Reading the interface between a minibinder and an ACT domain-containing protein

The starting design is a 68-residue minibinder that lays three helices against its target, an ACT domain-containing protein from unclassified Hyphomicrobiales. All structures and effects on binding here are computed rather than measured, and they may be mistaken.

Target sequence: MAELVVKIDNDDAPSGVHSPVAAFKVAEDYGLTLEAIHPESADPNLARWFHVSTSDTQKLQMIADVLRNVPGVSAAYIKPSAELP

Starting binder sequence: MSREIFRDAVEFLDYQLDKLRRKGGSERLAEEIRRRAVRRLRRAEDEPEAMYIIFAAWSYIEEQIAAL

Modelled complex:
């Protein structure tokens, strides 16, 4: 299992703004459903973070690269293994 | 690294540490994780390094929660 982490900038202005729909659609084209990391938080900064876990790990770096170039996506990373800081 | 990136990283970390506390994790452990991660973040040179530090710490926190 590997985990993809994506930050989506939400700009709610009606015109000329990025929508999270593009990032969700691109992920779904690869069979991945992005889910909020902090679904209970009202903090807009925490609400920008999404993730998905998959057993199909061979394509995940390519998917992260694709997502990084989608409008509204400001970050896309593969979640690293645990490290004691 | 920008102040905005640092602030967002610490906010992410603090949310996950609060989750560890609410699940019954040690307050002492949560404080130690925070101290270590913030020290590394202050030395981080760019966003990829900062995100690596926070996401690796997040994975560690999840392991601690799972062990409770």
């Amino acid at each position: 299992m590997a985990e993809l982490v994506v930050k989506i900038d939400n700009d709610d202005a009606p015109s000329g703004v990025h929508s999270p729909v593009a990032a969700f659609k691109v992920a779904e084209d690869y069979g991945l459903t992005l889910e909020a990391i902090h679904p209970e938080s009202a903090d807009p900064n925490l609400a920008r973070w999404f993730h998905v876990s998959t057993s199909d790990t061979q394509k995940l770096q390519m998917i992260a690269d694709v997502l990084r170039n989608v409008p509204g996506v400001s970050a896309a990373y593969i979640k690293p293994s645990a490290e004691l800081p | 690294m920008s102040r905005e990136i640092f602030r967002d990283a610490v906010e992410f970390l603090d949310y996950q540490l609060d989750k560890l506390r609410r699940k019954g994790g040690s307050e002492r452990l949560a404080e130690e994780i925070r101290r270590r991660a913030v020290r590394r973040l202050r030395r981080a040179e760019d966003e990829p390094e900062a995100m690596y530090i926070i996401f690796a710490a997040w994975s560690y926190i999840e392991e601690q929660i799972a062990a409770l």

The binder's first helix lies along the target's loop around His38. Its third helix crosses the target strands bearing Val5, Trp49 and Tyr77, then follows the target's tail from Lys79 onward. Its second helix meets the tip of that tail, Pro85. Each trial alters the current lead, the best design so far, beginning with this one.

What follows from changing arginine 3 to glutamate, at a first-helix position with no lasting target contact? The modelled interface stays about the same, and the substitution is not kept. Glu3 also finds no steady partner, which probably explains why reversing the charge matters so little.

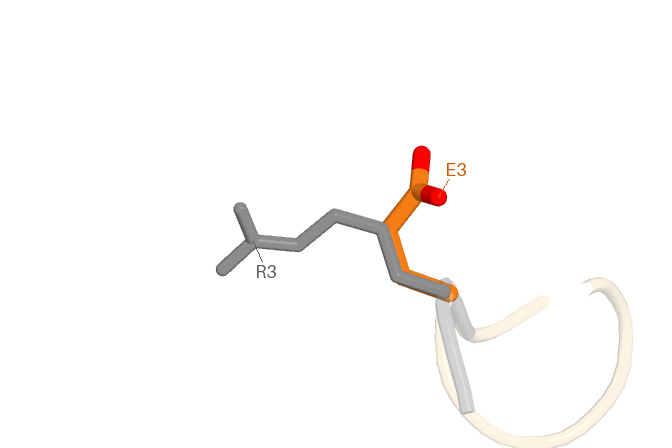
Arginine 3 to glutamate, with the old side chain gray and the new one orange; target residues, blue in close-ups, are too distant to appear here. Each close-up shows one of several predicted models, with close polar atoms joined by dashes; the text goes by what most predictions agree on, which may be fewer bonds.

Does it matter if aspartate 46, in a binder loop without steady target contact, goes to asparagine? The modelled interface is essentially unchanged, and the current lead stands. Asn46 is equally unengaged, so this charge seems unimportant to the interface.

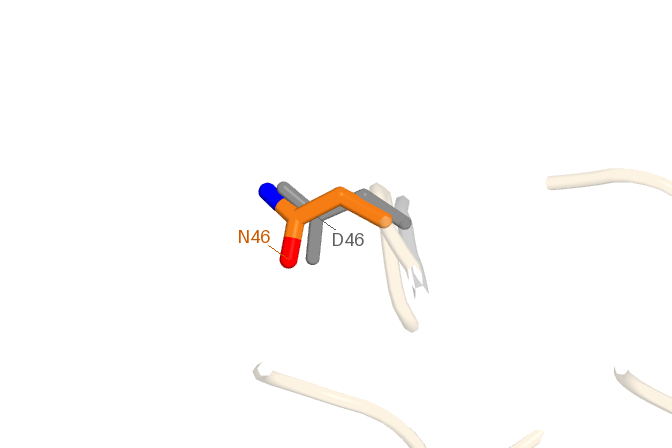
Aspartate 46 to asparagine, with no target residue near enough to draw.

What about serine 59 to phenylalanine together with glutamate 63 to leucine? Both original residues touch the target's Ala82 from the third helix, and Ser59 hydrogen-bonds to the target backbone at Pro80. The modelled interface deteriorates sharply, and the pair is dropped. The binder can no longer be placed reliably. A ring may crowd the tail where serine fitted, though this trial cannot separate the substitutions.

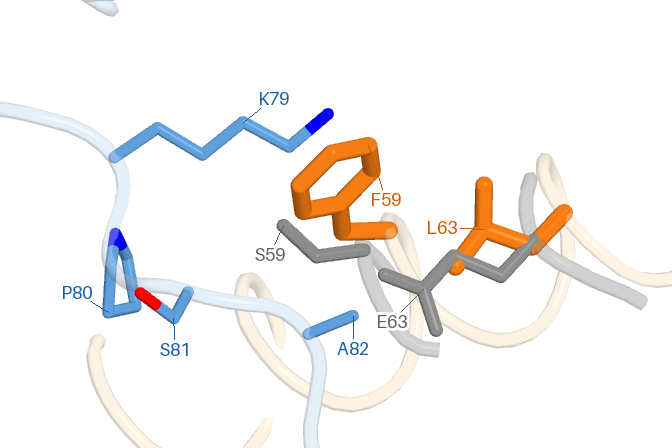
Serine 59 to phenylalanine and glutamate 63 to leucine, beside target residues Lys79 through Ala82.

How does serine 59 to aspartate fare alone, at that same contact with the target's Pro80 and Ala82? The modelled interface deteriorates severely, so serine stays. No dependable binding arrangement emerges. Serine's hydroxyl can donate a hydrogen bond to a backbone carbonyl, whereas charged aspartate cannot, suggesting that this site needs a small donor.

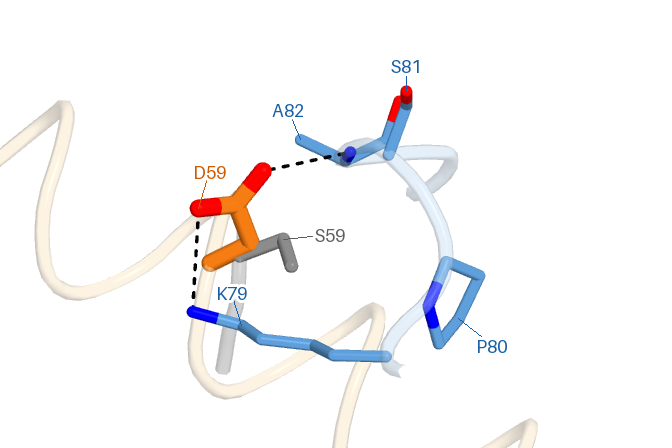
Serine 59 to aspartate, beside the target's Lys79, Pro80, Ser81 and Ala82.

The third helix's Glu62 forms a salt bridge with the target's Lys79 but lies near its like-charged Glu3. What comes of changing glutamate 62 to proline? The modelled interface deteriorates greatly, and the substitution is discarded. The binder's placement becomes uncertain, plausibly because proline both removes the charge pairing and disturbs the helix.

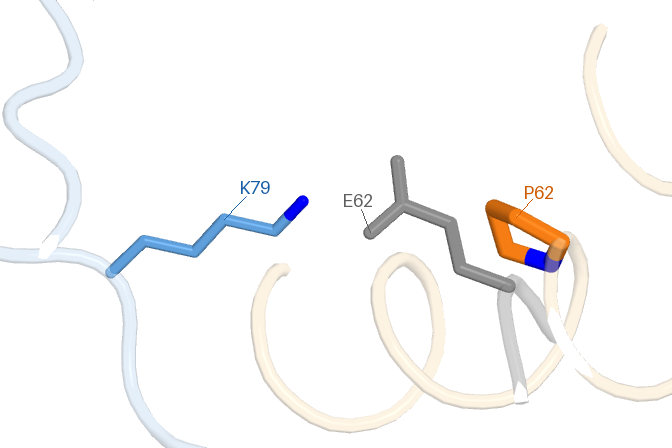
Glutamate 62 to proline, near the target's Lys79.

Also in the third helix, Ala56 nestles against the target's Pro80 and Glu83, with a backbone-to-backbone hydrogen bond to the latter, while Ala57 grazes Glu83 and Pro85. What do alanine 56 to histidine and alanine 57 to histidine do together? The modelled interface deteriorates, and both alanines remain. His56 hydrogen-bonds to the target backbone from Ser81 to Glu83, His57 has no steady partner, and the binder's Ile33 and Arg36 release Pro85. The added bulk may displace the tail despite the new bonds.

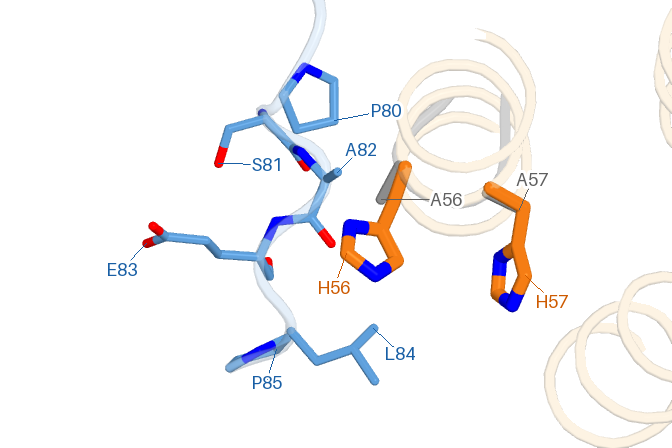
Alanines 56 and 57 to histidine, along target residues Pro80 through Pro85.

Phe55, in the third helix, sits among the target's Val5, Trp49, Tyr77 and Pro80. What is the effect of phenylalanine 55 to threonine? The modelled interface deteriorates steeply, so phenylalanine is retained. Thr55 reaches only Pro80, and the binder's Glu47 loses its hydrogen bond to Tyr77. Threonine is probably too short and polar to fill this hydrophobic hollow.

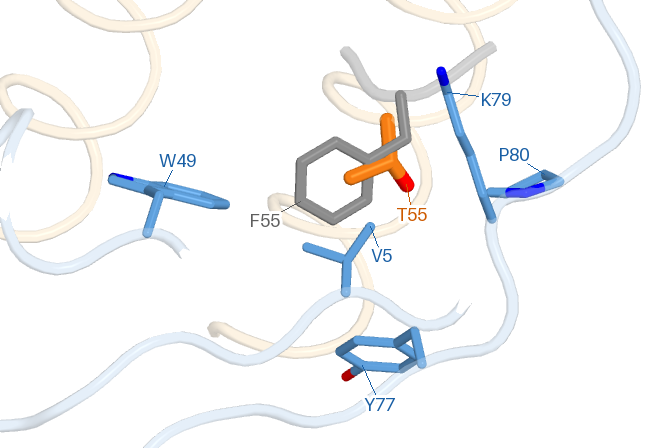
Phenylalanine 55 to threonine, among the target's Val5, Trp49, Tyr77 and Pro80.

Back at the salt bridge with the target's Lys79, near Glu3, how does glutamate 62 to tyrosine turn out? There is a large deterioration in the modelled interface, and glutamate stays. Tyr62 makes no lasting target contact. Since proline also removes the salt bridge, that pairing seems worth more than relief from the nearby like charge.

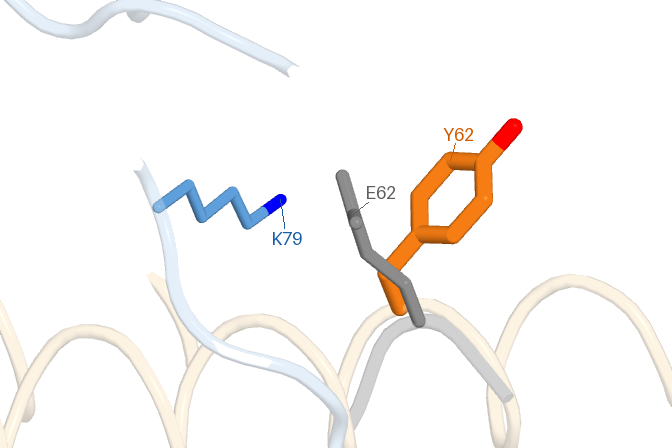
Glutamate 62 to tyrosine, near the target's Lys79.

What happens with alanine 37 to tyrosine, where the second helix touches the target's Pro85? The modelled interface deteriorates badly, and the substitution is rejected. Tyr37 hydrogen-bonds to the target backbone at Glu83. The binder's Ile33 and Arg40 lose Pro85 while its Tyr60 picks it up, suggesting that the large ring rearranges the tail's seat.

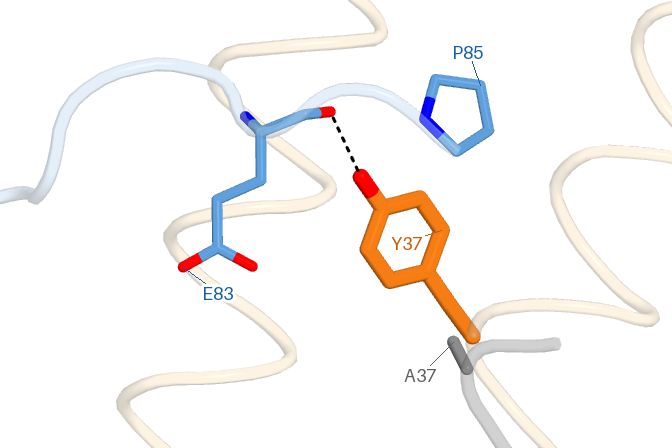
Alanine 37 to tyrosine, with the target's Glu83 and Pro85.

The first helix's Phe12 rests against the target's Ile37, His38 and Trp49. What does phenylalanine 12 to leucine bring? The modelled interface deteriorates, leaving the current lead in place. Leu12 keeps His38 and Trp49 but misses Ile37, and a new salt bridge from the binder's Glu4 to the target's Lys7 does not compensate. The ring's reach seems to matter beyond its hydrophobicity.

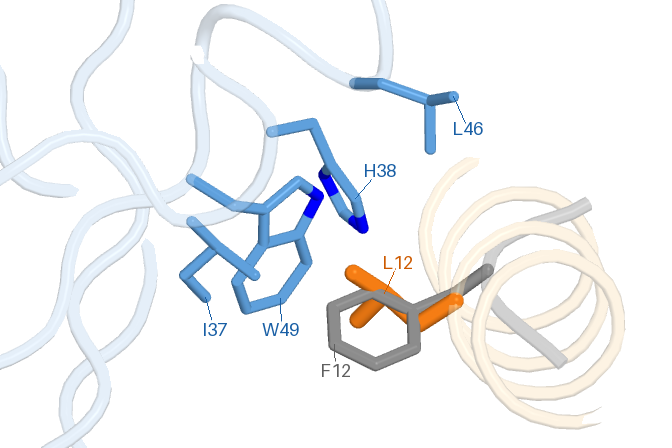
Phenylalanine 12 to leucine, with the target's Ile37, His38, Leu46 and Trp49.

Glu11, in the first helix, touches the target's Leu46 near its like-charged Asp43, while Tyr60, in the third, lies along Ala82, Glu83 and Leu84. How do glutamate 11 to arginine and tyrosine 60 to glutamate fare? Together they make the modelled interface deteriorate, and neither is kept. Arg11 gains a salt bridge with Asp43, but Glu60 only skims the tail, and the second helix loses much of its hold on Pro85. Losses along the tail may outweigh the new pairing, although neither substitution is tested alone.

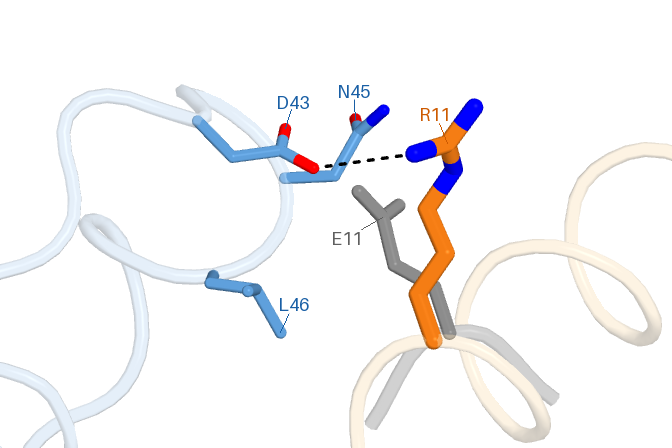
Glutamate 11 to arginine, with the target's Asp43, Asn45 and Leu46.

What if glutamate 11 to glutamine, at that site beside Asp43 and Leu46, accompanies proline 48 to aspartate, where the third helix brushes the target's Tyr77? The modelled interface improves, and this design becomes the current lead. Gln11 keeps Leu46 and hydrogen-bonds to the target's Asp43 and Asn45, while Asp48 takes over the Tyr77 hydrogen bond from the binder's Glu47. Relieving repulsion and giving Tyr77 a new partner could each help, so the credit belongs to the pair.

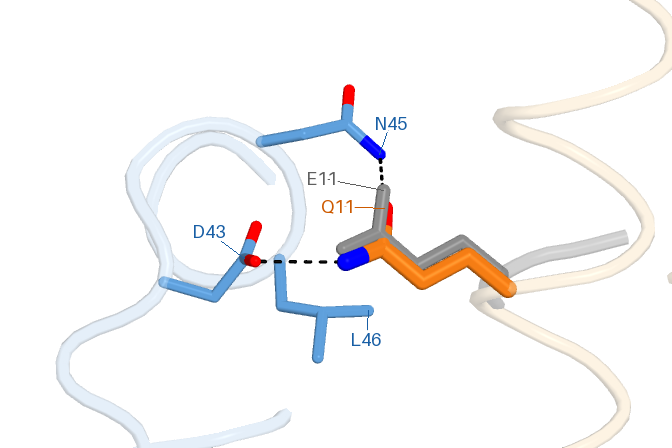
Glutamate 11 to glutamine, with the target's Asp43, Asn45 and Leu46.

The second helix's Arg40 forms a salt bridge with the target's Glu83 and touches Pro85, and the third helix's Trp58 leans on Ile37 and Lys79. What results from arginine 40 to tryptophan with tryptophan 58 to tyrosine? The modelled interface deteriorates, and the pair is set aside. Tyr58 keeps both partners, while Trp40 lies along Glu83 to Pro85 without a salt bridge. Other second-helix residues slip off Pro85, so a shifted tail may contribute, as may the smaller ring at 58.

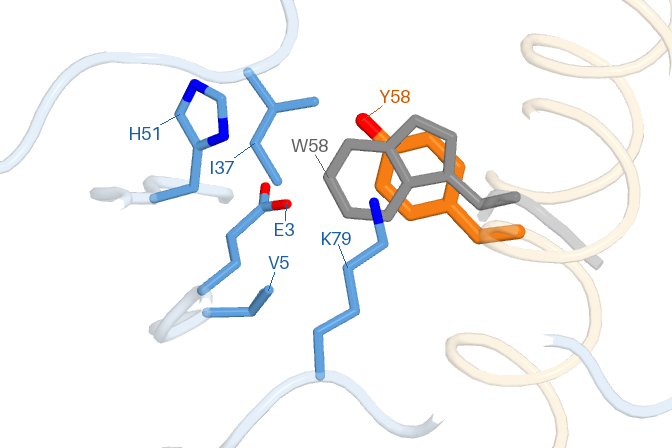
Tryptophan 58 to tyrosine, among the target's Glu3, Val5, Ile37, His51 and Lys79.

How does the current lead take serine 59 to phenylalanine with glutamate 63 to phenylalanine, where both old residues touch the target's Ala82 and serine bonds to Pro80? The modelled interface deteriorates drastically, and both substitutions are dropped. The binder has no trustworthy placement. Every variant lacking Ser59 behaves this way, pointing to its loss as the likely cause.

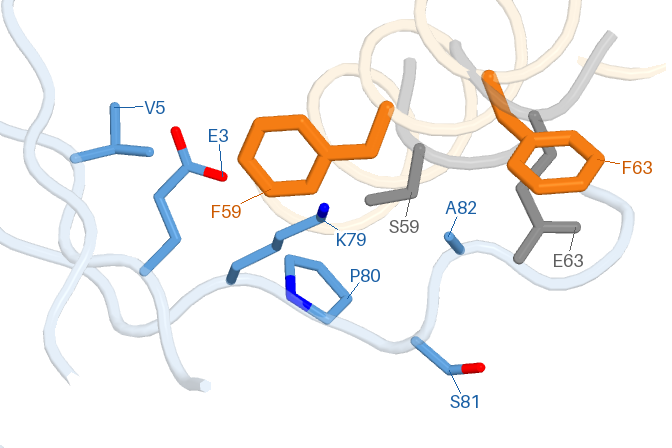
Serine 59 and glutamate 63 to phenylalanine, with the target's Glu3, Val5 and Lys79 through Ala82.

And alanine 57 to methionine, where the old side chain just reaches the target's Glu83 and Pro85? The modelled interface holds roughly level, so alanine stays. Met57 makes fuller contact with both, but the binder's Ala37 and Arg40 lose touch with Pro85. The gains and losses appear to cancel.

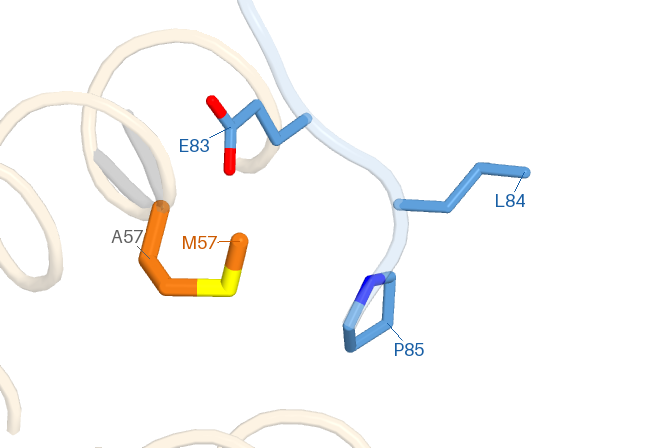
Alanine 57 to methionine, beside the target's Glu83, Leu84 and Pro85.

Met51, in the third helix, lies against the target's Trp49 and Tyr77. What does methionine 51 to tyrosine do? The modelled interface improves, and the substitution joins the current lead. Tyr51 has the same partners, while the binder's Asp48 settles against Tyr77 and its Asp8 gains a hydrogen bond to the target's Asn45. A rigid ring may fit these aromatic neighbors better than a flexible chain.

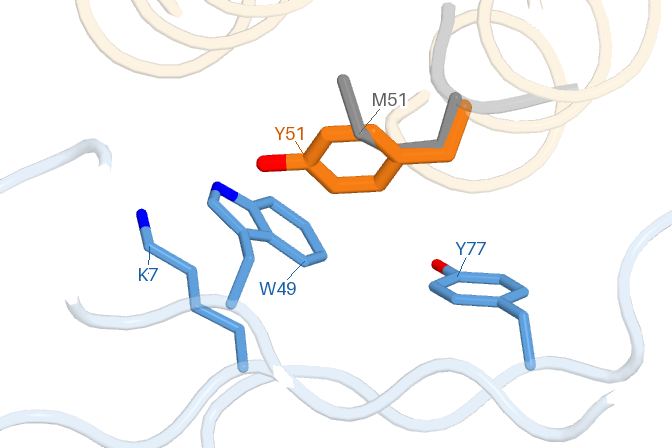
Methionine 51 to tyrosine, with the target's Lys7, Trp49 and Tyr77.

The binder's Trp58 now touches the target's Val5, Ile37 and Lys79, and Tyr60 still follows Ala82 to Leu84. Where do tryptophan 58 to threonine and tyrosine 60 to methionine lead? The modelled interface deteriorates heavily, and neither is carried forward. Thr58 retains only Lys79, Met60 keeps tyrosine's partners, and the binder's hold on Pro85 loosens. Losing tryptophan's broad surface is a likely cause, but its share is not isolated.

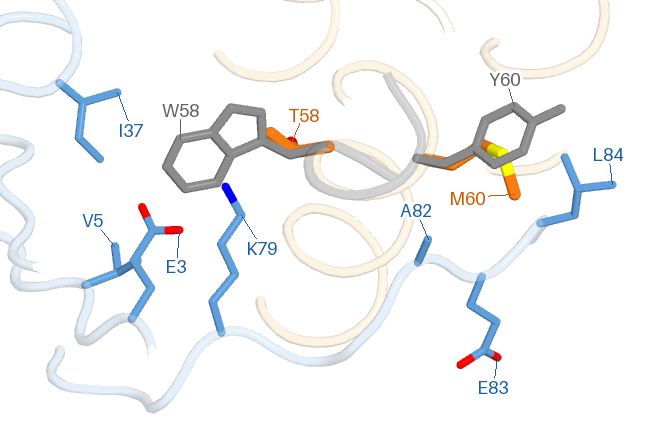
Tryptophan 58 to threonine and tyrosine 60 to methionine, with the target's Val5, Ile37, Lys79 and Ala82 through Leu84.

In the current lead, the first helix's Gln16 hydrogen-bonds to the target's His38. What about glutamine 16 to tryptophan? The modelled interface improves, and the substitution is kept. Trp16 preserves a hydrogen bond to His38 while resting against both it and the target's Ile37. The indole probably helps by adding nonpolar surface while still offering a hydrogen-bond donor.

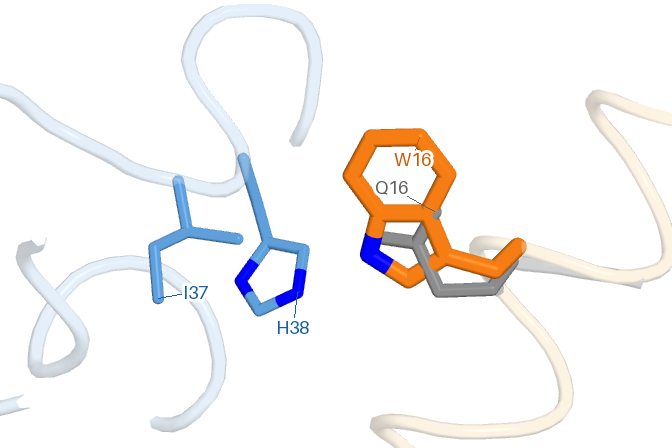
Glutamine 16 to tryptophan, beside the target's Ile37 and His38.

The first helix's Arg7 brushes the target's Asn45, and the third helix's Glu63 touches Ala82. What follows from arginine 7 to asparagine with glutamate 63 to arginine? The modelled interface is about as good as before, and the current lead stands. Asn7 has no steady partner, and Arg63 still meets Ala82. The binder's Tyr60 loses Ala82, while its Glu62 is no longer close to the target's Glu3. Both positions seem tolerant of these side chains, unless opposing effects cancel.

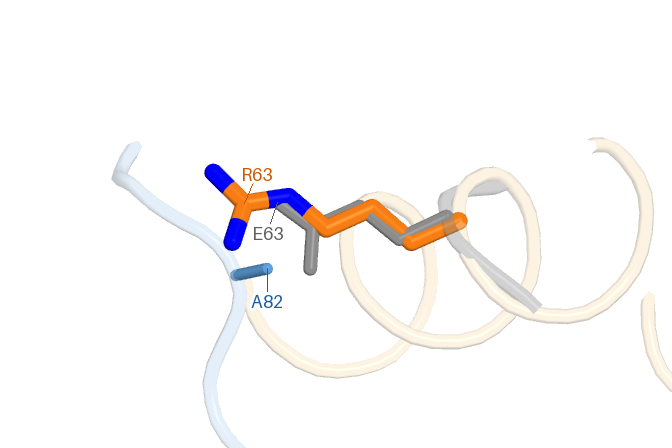
Glutamate 63 to arginine, beside the target's Ala82.

The best design overall combines glutamate 11 to glutamine, proline 48 to aspartate, methionine 51 to tyrosine and glutamine 16 to tryptophan. Its modelled interface improves greatly on the start and is predicted with confidence.

Final binder sequence: MSREIFRDAVQFLDYWLDKLRRKGGSERLAEEIRRRAVRRLRRAEDEDEAYYIIFAAWSYIEEQIAAL

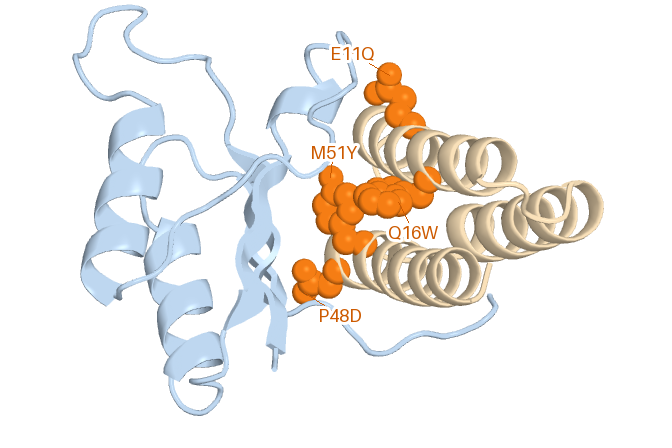
The whole final complex, with the target pale blue, the binder pale orange and the side chains that differ from the start as orange spheres.

Against this target, the predictions favor broad aromatic side chains: the binder's Phe12 and Trp16 against the target's Ile37 and His38, Tyr51 and Phe55 against its Trp49 and Tyr77, and Trp58 across its Val5, Ile37 and Lys79. Around these they favor matched polar partners, with Glu62 facing the target's Lys79 and, judged as a pair, neutral Gln11 beside its Asp43 and Asp48 bonded to its Tyr77.

Along the target's tail, the predictions favor leaving room, with alanine at binder positions 37 and 56 and a small hydrogen-bond donor, serine, at 59, flanked by the binder's Arg40 and Tyr60. They argue against shrinking the central aromatics, replacing Ser59, giving up the salt bridge to Lys79, or adding bulk that unseats the target's Pro85 from the second helix, even when that bulk brings new hydrogen bonds.